Scientist: The target is the DUF86 domain-containing protein: MYDLELIMNGLRNIEKSLLHILDRTSWIETVDDFLKTPLGVDALDITAIRLMAVGEEIKKIEKLSKGELLSQYSEIEWKNIMGFRDFIAHAYFYIDAAVVFDTVQNNIHPLLATIQQIIADLQEYDKE

The starting minibinder is: MDEYLVNFLEMVIDDYIGIGEAQGNEANVRELERIKEKLLAAESEGEVLAVFQELKRHVDANF

Modelled complex:
């Protein structure tokens, strides 16, 4: 891994975003919770922005690691994460609330755990 | 405030600036550049969200 500092910074940015998403959506129990109030719509919008940005940051990490890092953590379908921009929204702004809701309910906890494991593994590697 | 959110939205704005430049629409490009300056000055998640929503309105009106 050629630029460990940049990779680690990207991973920590992803970790912060995933924790923020969990906090921001902690009260969201249905898709309608995203839609029925201004607070819900704001939560939807910022969550979608953060997820799309996470996808782009994963692409940067994949490029920086020449495909050799993320492939070691195969429980995550990394191509799906890298495709968040297209999966969540059309043209960045037409956000599919059902897709965002499903992502929060099913994908954030496993992704967060894996990101945290990668950070821990890289810190141990760096000590060698 | 995470710089990578700002960087992501900057990429989005730059995509639209490129479209506006290809169309020769100088007023559209100037407005996008103004929105980009607001983004680069943002210091909170709320400011980033406000920029996103302003950008959405601009794109809806002009593209």
């Amino acid at each position: 891994m050629y630029d460990l500092e940049l990779i680690m910074n990207g991973l920590r940015n992803i970790e912060k975003s995933l924790l923020h998403i969990l906090d921001r959506t902690s009260w969201i129990e249905t898709v309608d919770d995203f839609l029925k109030t201004p607070l819900g719509v704001d939560a939807l919008d910022i969550t979608a922005i953060r997820l799309m940005a996470v996808g782009e940051e994963i692409k940067k990490i994949e490029k920086l690691s020449k495909g050799e890092l993320l492939s070691q953590y195969s429980e995550i379908e990394w191509k799906n994460i890298m495709g968040f921009r297209d999966f969540i929204a059309h043209a960045y702004f037409y956000i599919d609330a059902a897709v965002v809701f499903d992502t929060v309910q099913n994908n954030i906890h496993p992704l967060l755990a894996t990101i945290q494991q990668i950070i821990a593994d890289l810190q141990e590697y760096d000590k060698e | 405030m995470d710089e990578y959110l700002v960087n992501f939205l900057e990429m989005v704005i730059d995509d639209y600036i490129g479209i506006g430049e290809a169309q020769g629409n100088e007023a559209n490009v100037r407005e996008l550049e103004r929105i980009k300056e607001k983004l680069l000055a943002a210091e909170s998640e709320g400011e980033v969200l406000a920029v996103f929503q302003e950008l959405k309105r601009h794109v809806d009106a002009n593209f």

Colleague: All structures and binding changes here are computed predictions, not measurements.

Scientist: Does F to R at position 52, in the binder's third helix, improve binding?

Colleague: No, predicted binding is far worse. Binder F52 rests against target D45, I49, F93 and I95, while the mutant has no reliable pose. That largely hydrophobic patch probably accommodates a charge poorly.

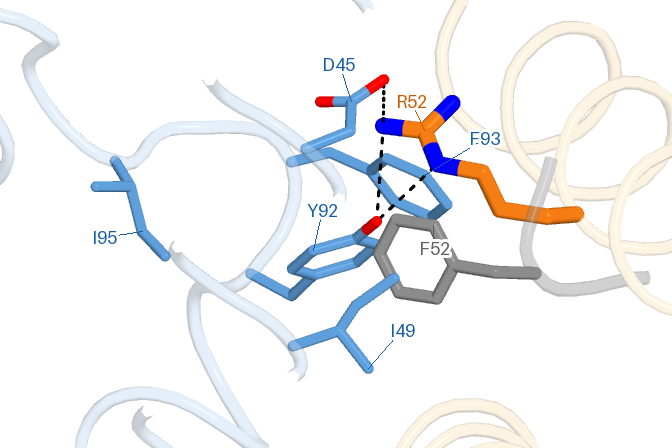
F to R at position 52, with the old side chain gray, the new one orange, and target residues including I49, F93 and I95 blue. Dashes in these pictures mark polar contacts in a single prediction; only those that persist from model to model count as bonds in the text.

Scientist: Should E to R at position 45, in the same helix, bind worse than the running best?

Colleague: Yes, far worse, the model suggests. Binder E45 forms salt bridges with target R24 and R50 and touches I46. The mutant cannot be placed confidently, plausibly because those arginines repel another positive charge.

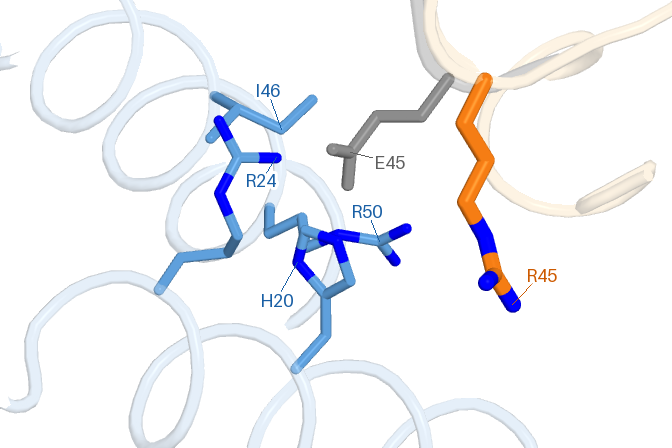
E to R at position 45, beside target R24, I46 and R50.

Scientist: How would Y to F at position 16, in the first helix, fare?

Colleague: Likely on par, so the start remains the running best. Both rings meet target F93, and phenylalanine also reaches Y92, while binder L5 gains target I49. The hydroxyl appears dispensable.

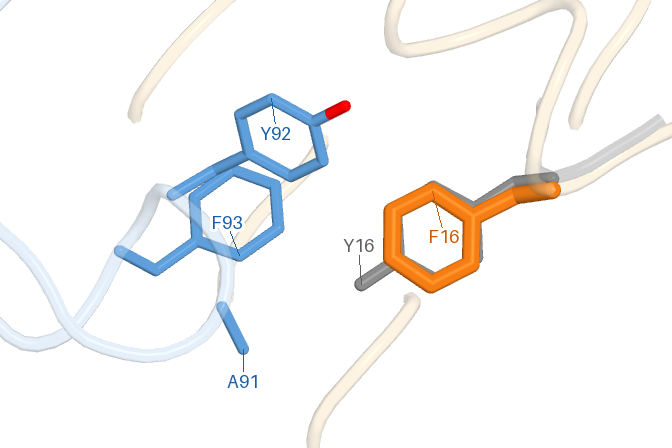
Y to F at position 16, near target Y92 and F93.

Scientist: Would F to W at position 8, also in the first helix, make a stronger or weaker candidate?

Colleague: Weaker, by prediction. Binder F8 fits against target M52, A53, E56 and Y92. Tryptophan gives no dependable pose, and its larger ring may crowd that site.

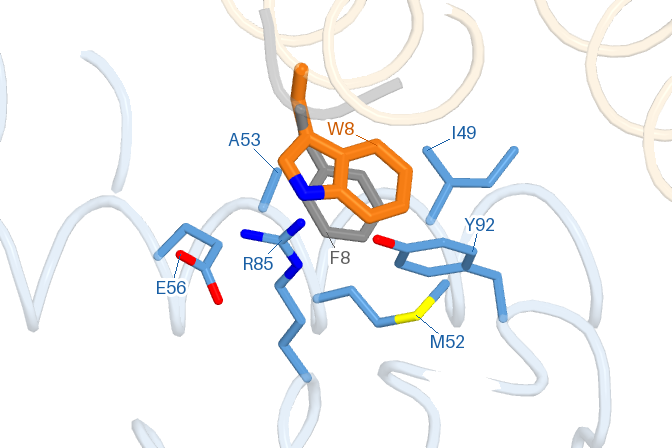
F to W at position 8, with target M52, A53, E56 and Y92.

Scientist: Does F to E at position 52 help the binder stick?

Colleague: No, computed binding is far worse, with no trustworthy pose. Glutamate removes the ring that meets target I49, F93 and I95, and may also repel target D45.

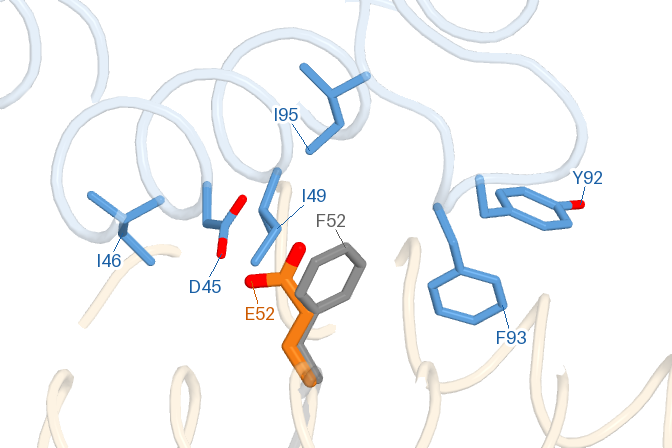
F to E at position 52, overlaid on the earlier design's pose, with target D45, I49, F93 and I95.

Scientist: Should L to Q at position 5, in the first helix, weaken binding?

Colleague: Yes, it is predicted to. Binder L5 lies against target R50, and glutamine touches both I49 and R50. However, binder Y4 trades its hydrogen bond to target S17 for one to N13, and its A53 contact for E57. That shift or the added polarity may be responsible.

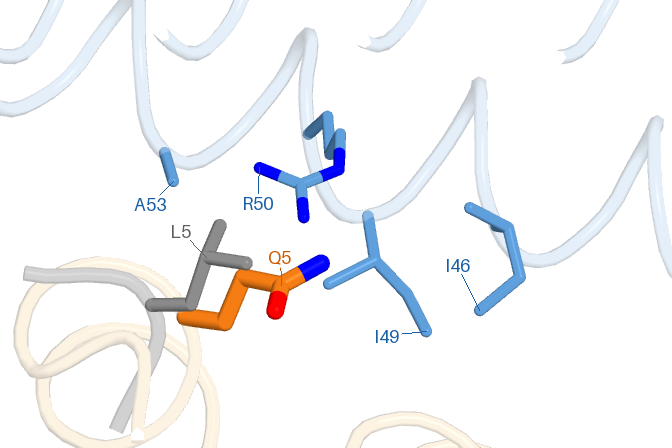
L to Q at position 5, near target I49 and R50.

Scientist: Were the binder to carry E to P at position 45, how would it do?

Colleague: Likely worse than the running best. Proline only grazes target R50, giving up the salt bridges to R24 and R50 and the packing on I46.

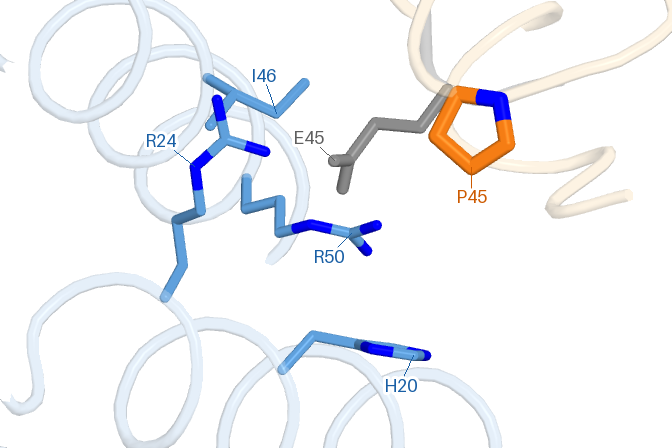
E to P at position 45, with target R24, I46 and R50.

Scientist: Is the mutant with M to H at position 11, in the first helix, stronger or weaker?

Colleague: Neither, it is predicted to be equivalent. Binder M11 touches target E56, whereas histidine makes no lasting contact, so that packing seems to matter little.

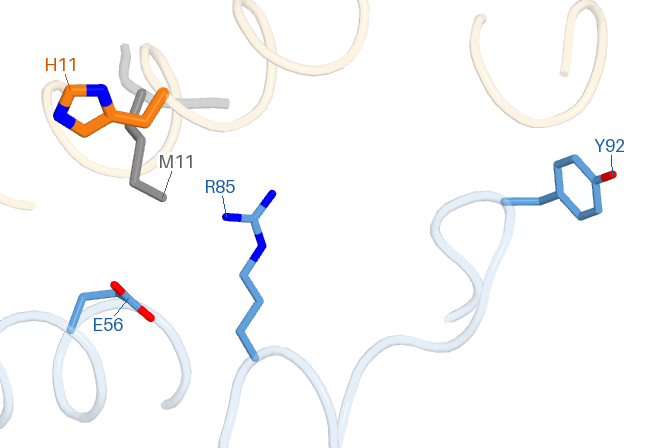
M to H at position 11, near target E56, R85 and Y92.

Scientist: Does A to R at position 50, in the third helix, improve binding?

Colleague: No, modelled binding stays roughly where it is. Alanine has no steady partner, while arginine forms a salt bridge with target D42, and binder L5 gains target I49. The cost of shedding water may offset the new charge pair.

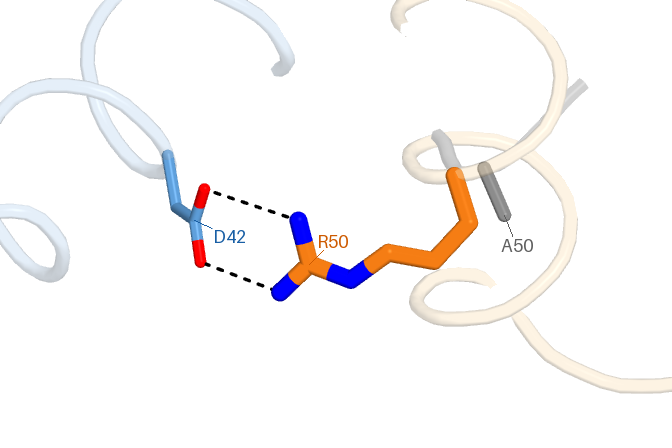
A to R at position 50, beside target D42.

Scientist: Should K to I at position 56, further along that helix, bind worse?

Colleague: Yes, that is the prediction. Binder K56 lies against target F93, which isoleucine scarcely reaches, and binder D60 loses its hydrogen bond to target Y94. A long side chain seems useful here.

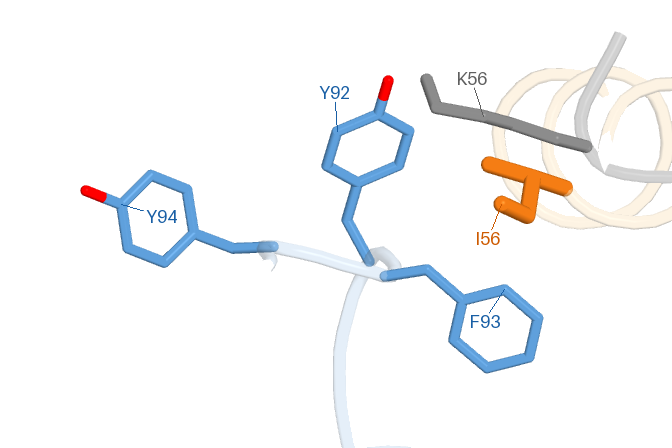
K to I at position 56, with target F93 and Y94.

Scientist: How would L to I at position 49, also in the third helix, compare?

Colleague: Likely on par. The side chain keeps target D42 and exchanges D45 for I46, while binder M11 loses target E56. Either hydrophobic shape appears to fit.

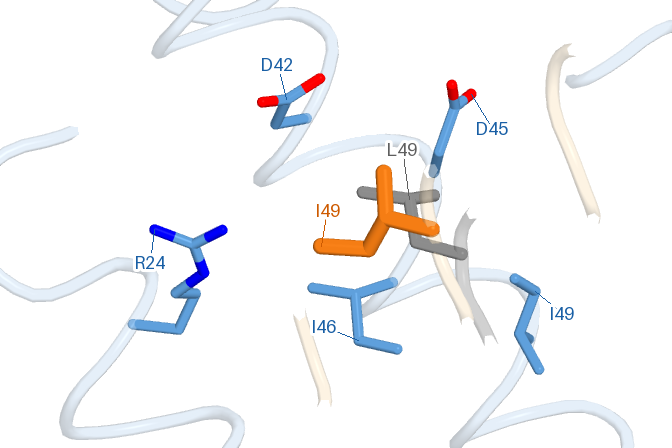
L to I at position 49, near target D42, D45 and I46.

Scientist: Would E to F at position 45 be stronger or weaker?

Colleague: Weaker, in the model. The ring packs against target I46 and R50, but that apparently cannot make up for glutamate's salt bridges.

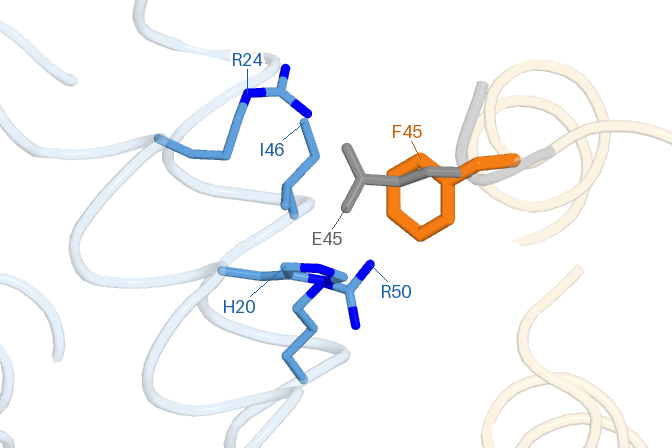
E to F at position 45, beside target R24, I46 and R50.

Scientist: Does E to H at position 45 make the binder hold better?

Colleague: No, predicted binding worsens. Histidine only brushes target R50 and has no negative charge to pair with it or with R24, as glutamate does.

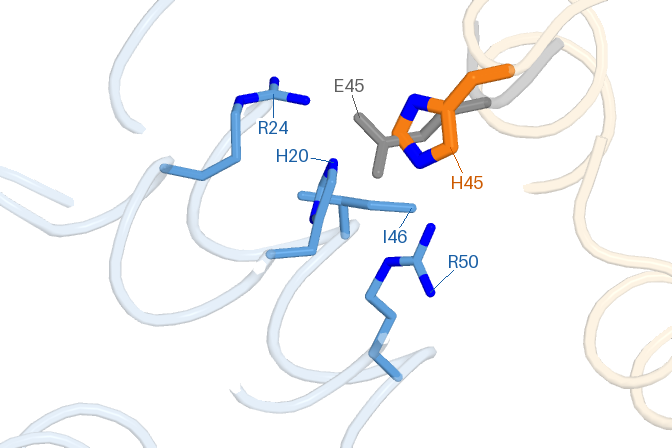
E to H at position 45, with target H20, R24 and R50.

Scientist: Should D to W at position 2, in the opening loop, bind worse?

Colleague: Yes, it is expected to, leaving the start as the running best. Binder D2 forms a salt bridge with target R50, and the mutant's pose is uncertain. Lost charge or added bulk could explain it.

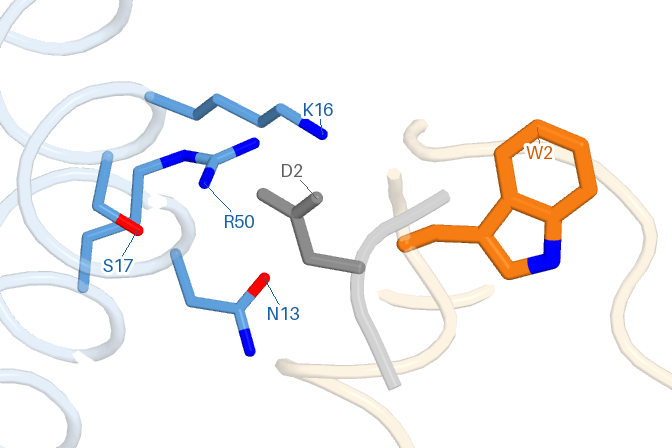
D to W at position 2, near target S17 and R50.

Scientist: How would the binder fare with K to R at position 56?

Colleague: Likely better, and this becomes the running best. Arginine keeps the packing on target F93, adding a hydrogen bond to its backbone and a salt bridge with target D45. Its broad guanidinium group probably allows both, although elsewhere binder M11 loses target E56.

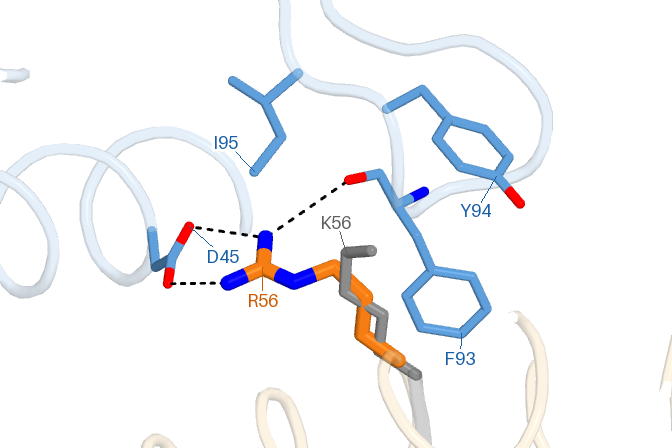
K to R at position 56, with target D45 and F93.

Scientist: On that background, is Y to L at position 4, in the first helix, stronger or weaker?

Colleague: Far stronger, by prediction, so it is carried forward. Binder Y4 packs against target N13 and A53 and hydrogen bonds to S17 and the N13 backbone. Leucine instead nestles against target N13, I14 and E57. Binder E3 gains a hydrogen bond to target N13, while binder L5 and F8 reach target I46 and I49, respectively. The smaller side chain may let the helix seat better.

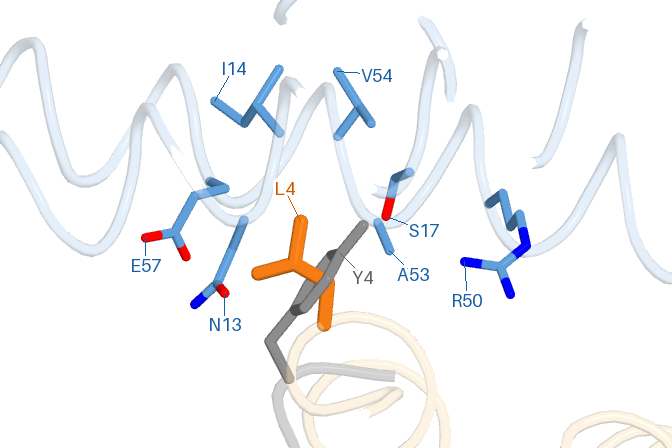
Y to L at position 4, among target N13, I14, S17, A53 and E57.

Scientist: Does F to V at position 8 improve binding?

Colleague: No, computed binding is worse. Valine keeps target M52 and A53 and meets R85, but loses I49, E56 and Y92. Binder M11, V12 and D15 also gain target R85, yet binder E3, L4 and L5 lose target N13, I14 and I46, respectively. The ring probably anchors this helix.

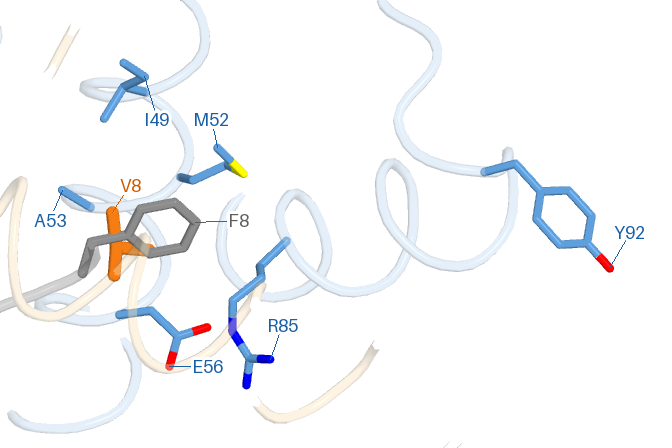
F to V at position 8, with target M52, A53, R85 and Y92.

Scientist: Should L to N at position 4 bind worse than the running best?

Colleague: Yes, the model expects so. Asparagine retains target N13 and E57 but loses I14, suggesting that leucine's hydrophobic contact matters as well as its size.

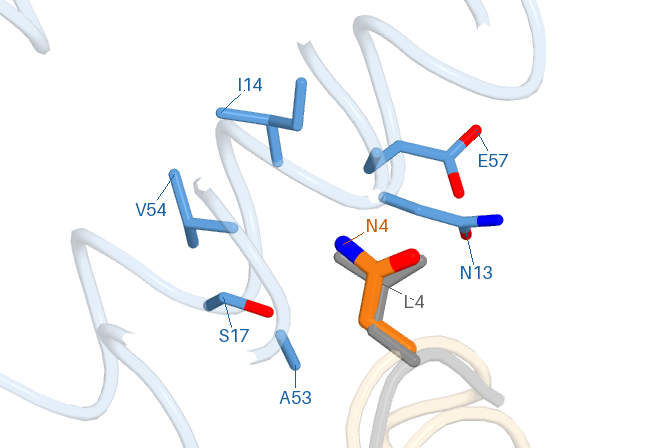
L to N at position 4, near target N13, I14 and E57.

Scientist: How would M to S at position 1, at the binder's tip, fare?

Colleague: Likely better, and it is kept. Methionine has no stable contact, serine just skims target K16, and binder V12 gains target F93. These small differences don't clearly explain the gain.

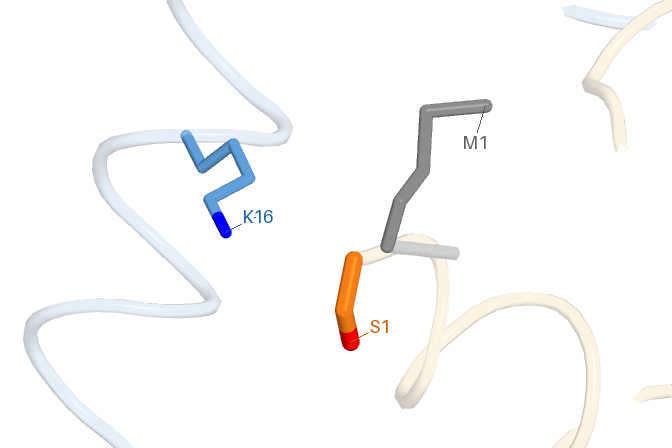
M to S at position 1, beside target K16.

Scientist: Which design is best overall?

Colleague: The one combining K to R at position 56, Y to L at position 4 and M to S at position 1, predicted to bind far better than the start: SDELLVNFLEMVIDDYIGIGEAQGNEANVRELERIKEKLLAAESEGEVLAVFQELRRHVDANF

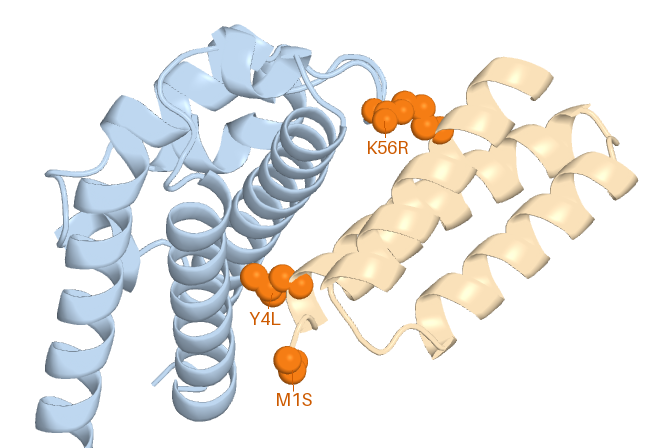
The final complex, with the target pale blue, the binder pale orange and side chains that differ from the start as orange spheres.

Scientist: What does this target want from a binder?

Colleague: The predictions favor a hydrophobic center: binder F8 against target I49, M52, A53 and Y92, and binder F52 against target I49, F93 and I95, supported by leucines at binder positions 4 and 5. Around it, they favor acidic binder D2 and E45 facing the target's arginines, and binder R56 linking target D45 and F93. Serine is preferred to methionine at binder position 1, while positions 11, 16, 49 and 50 tolerate the replacements tried.

In the binder, the predictions argue against a charge at 52, losing the acid at 2 or 45, tryptophan or valine at 8, polar amides at 4 or 5, and a short branched side chain at 56.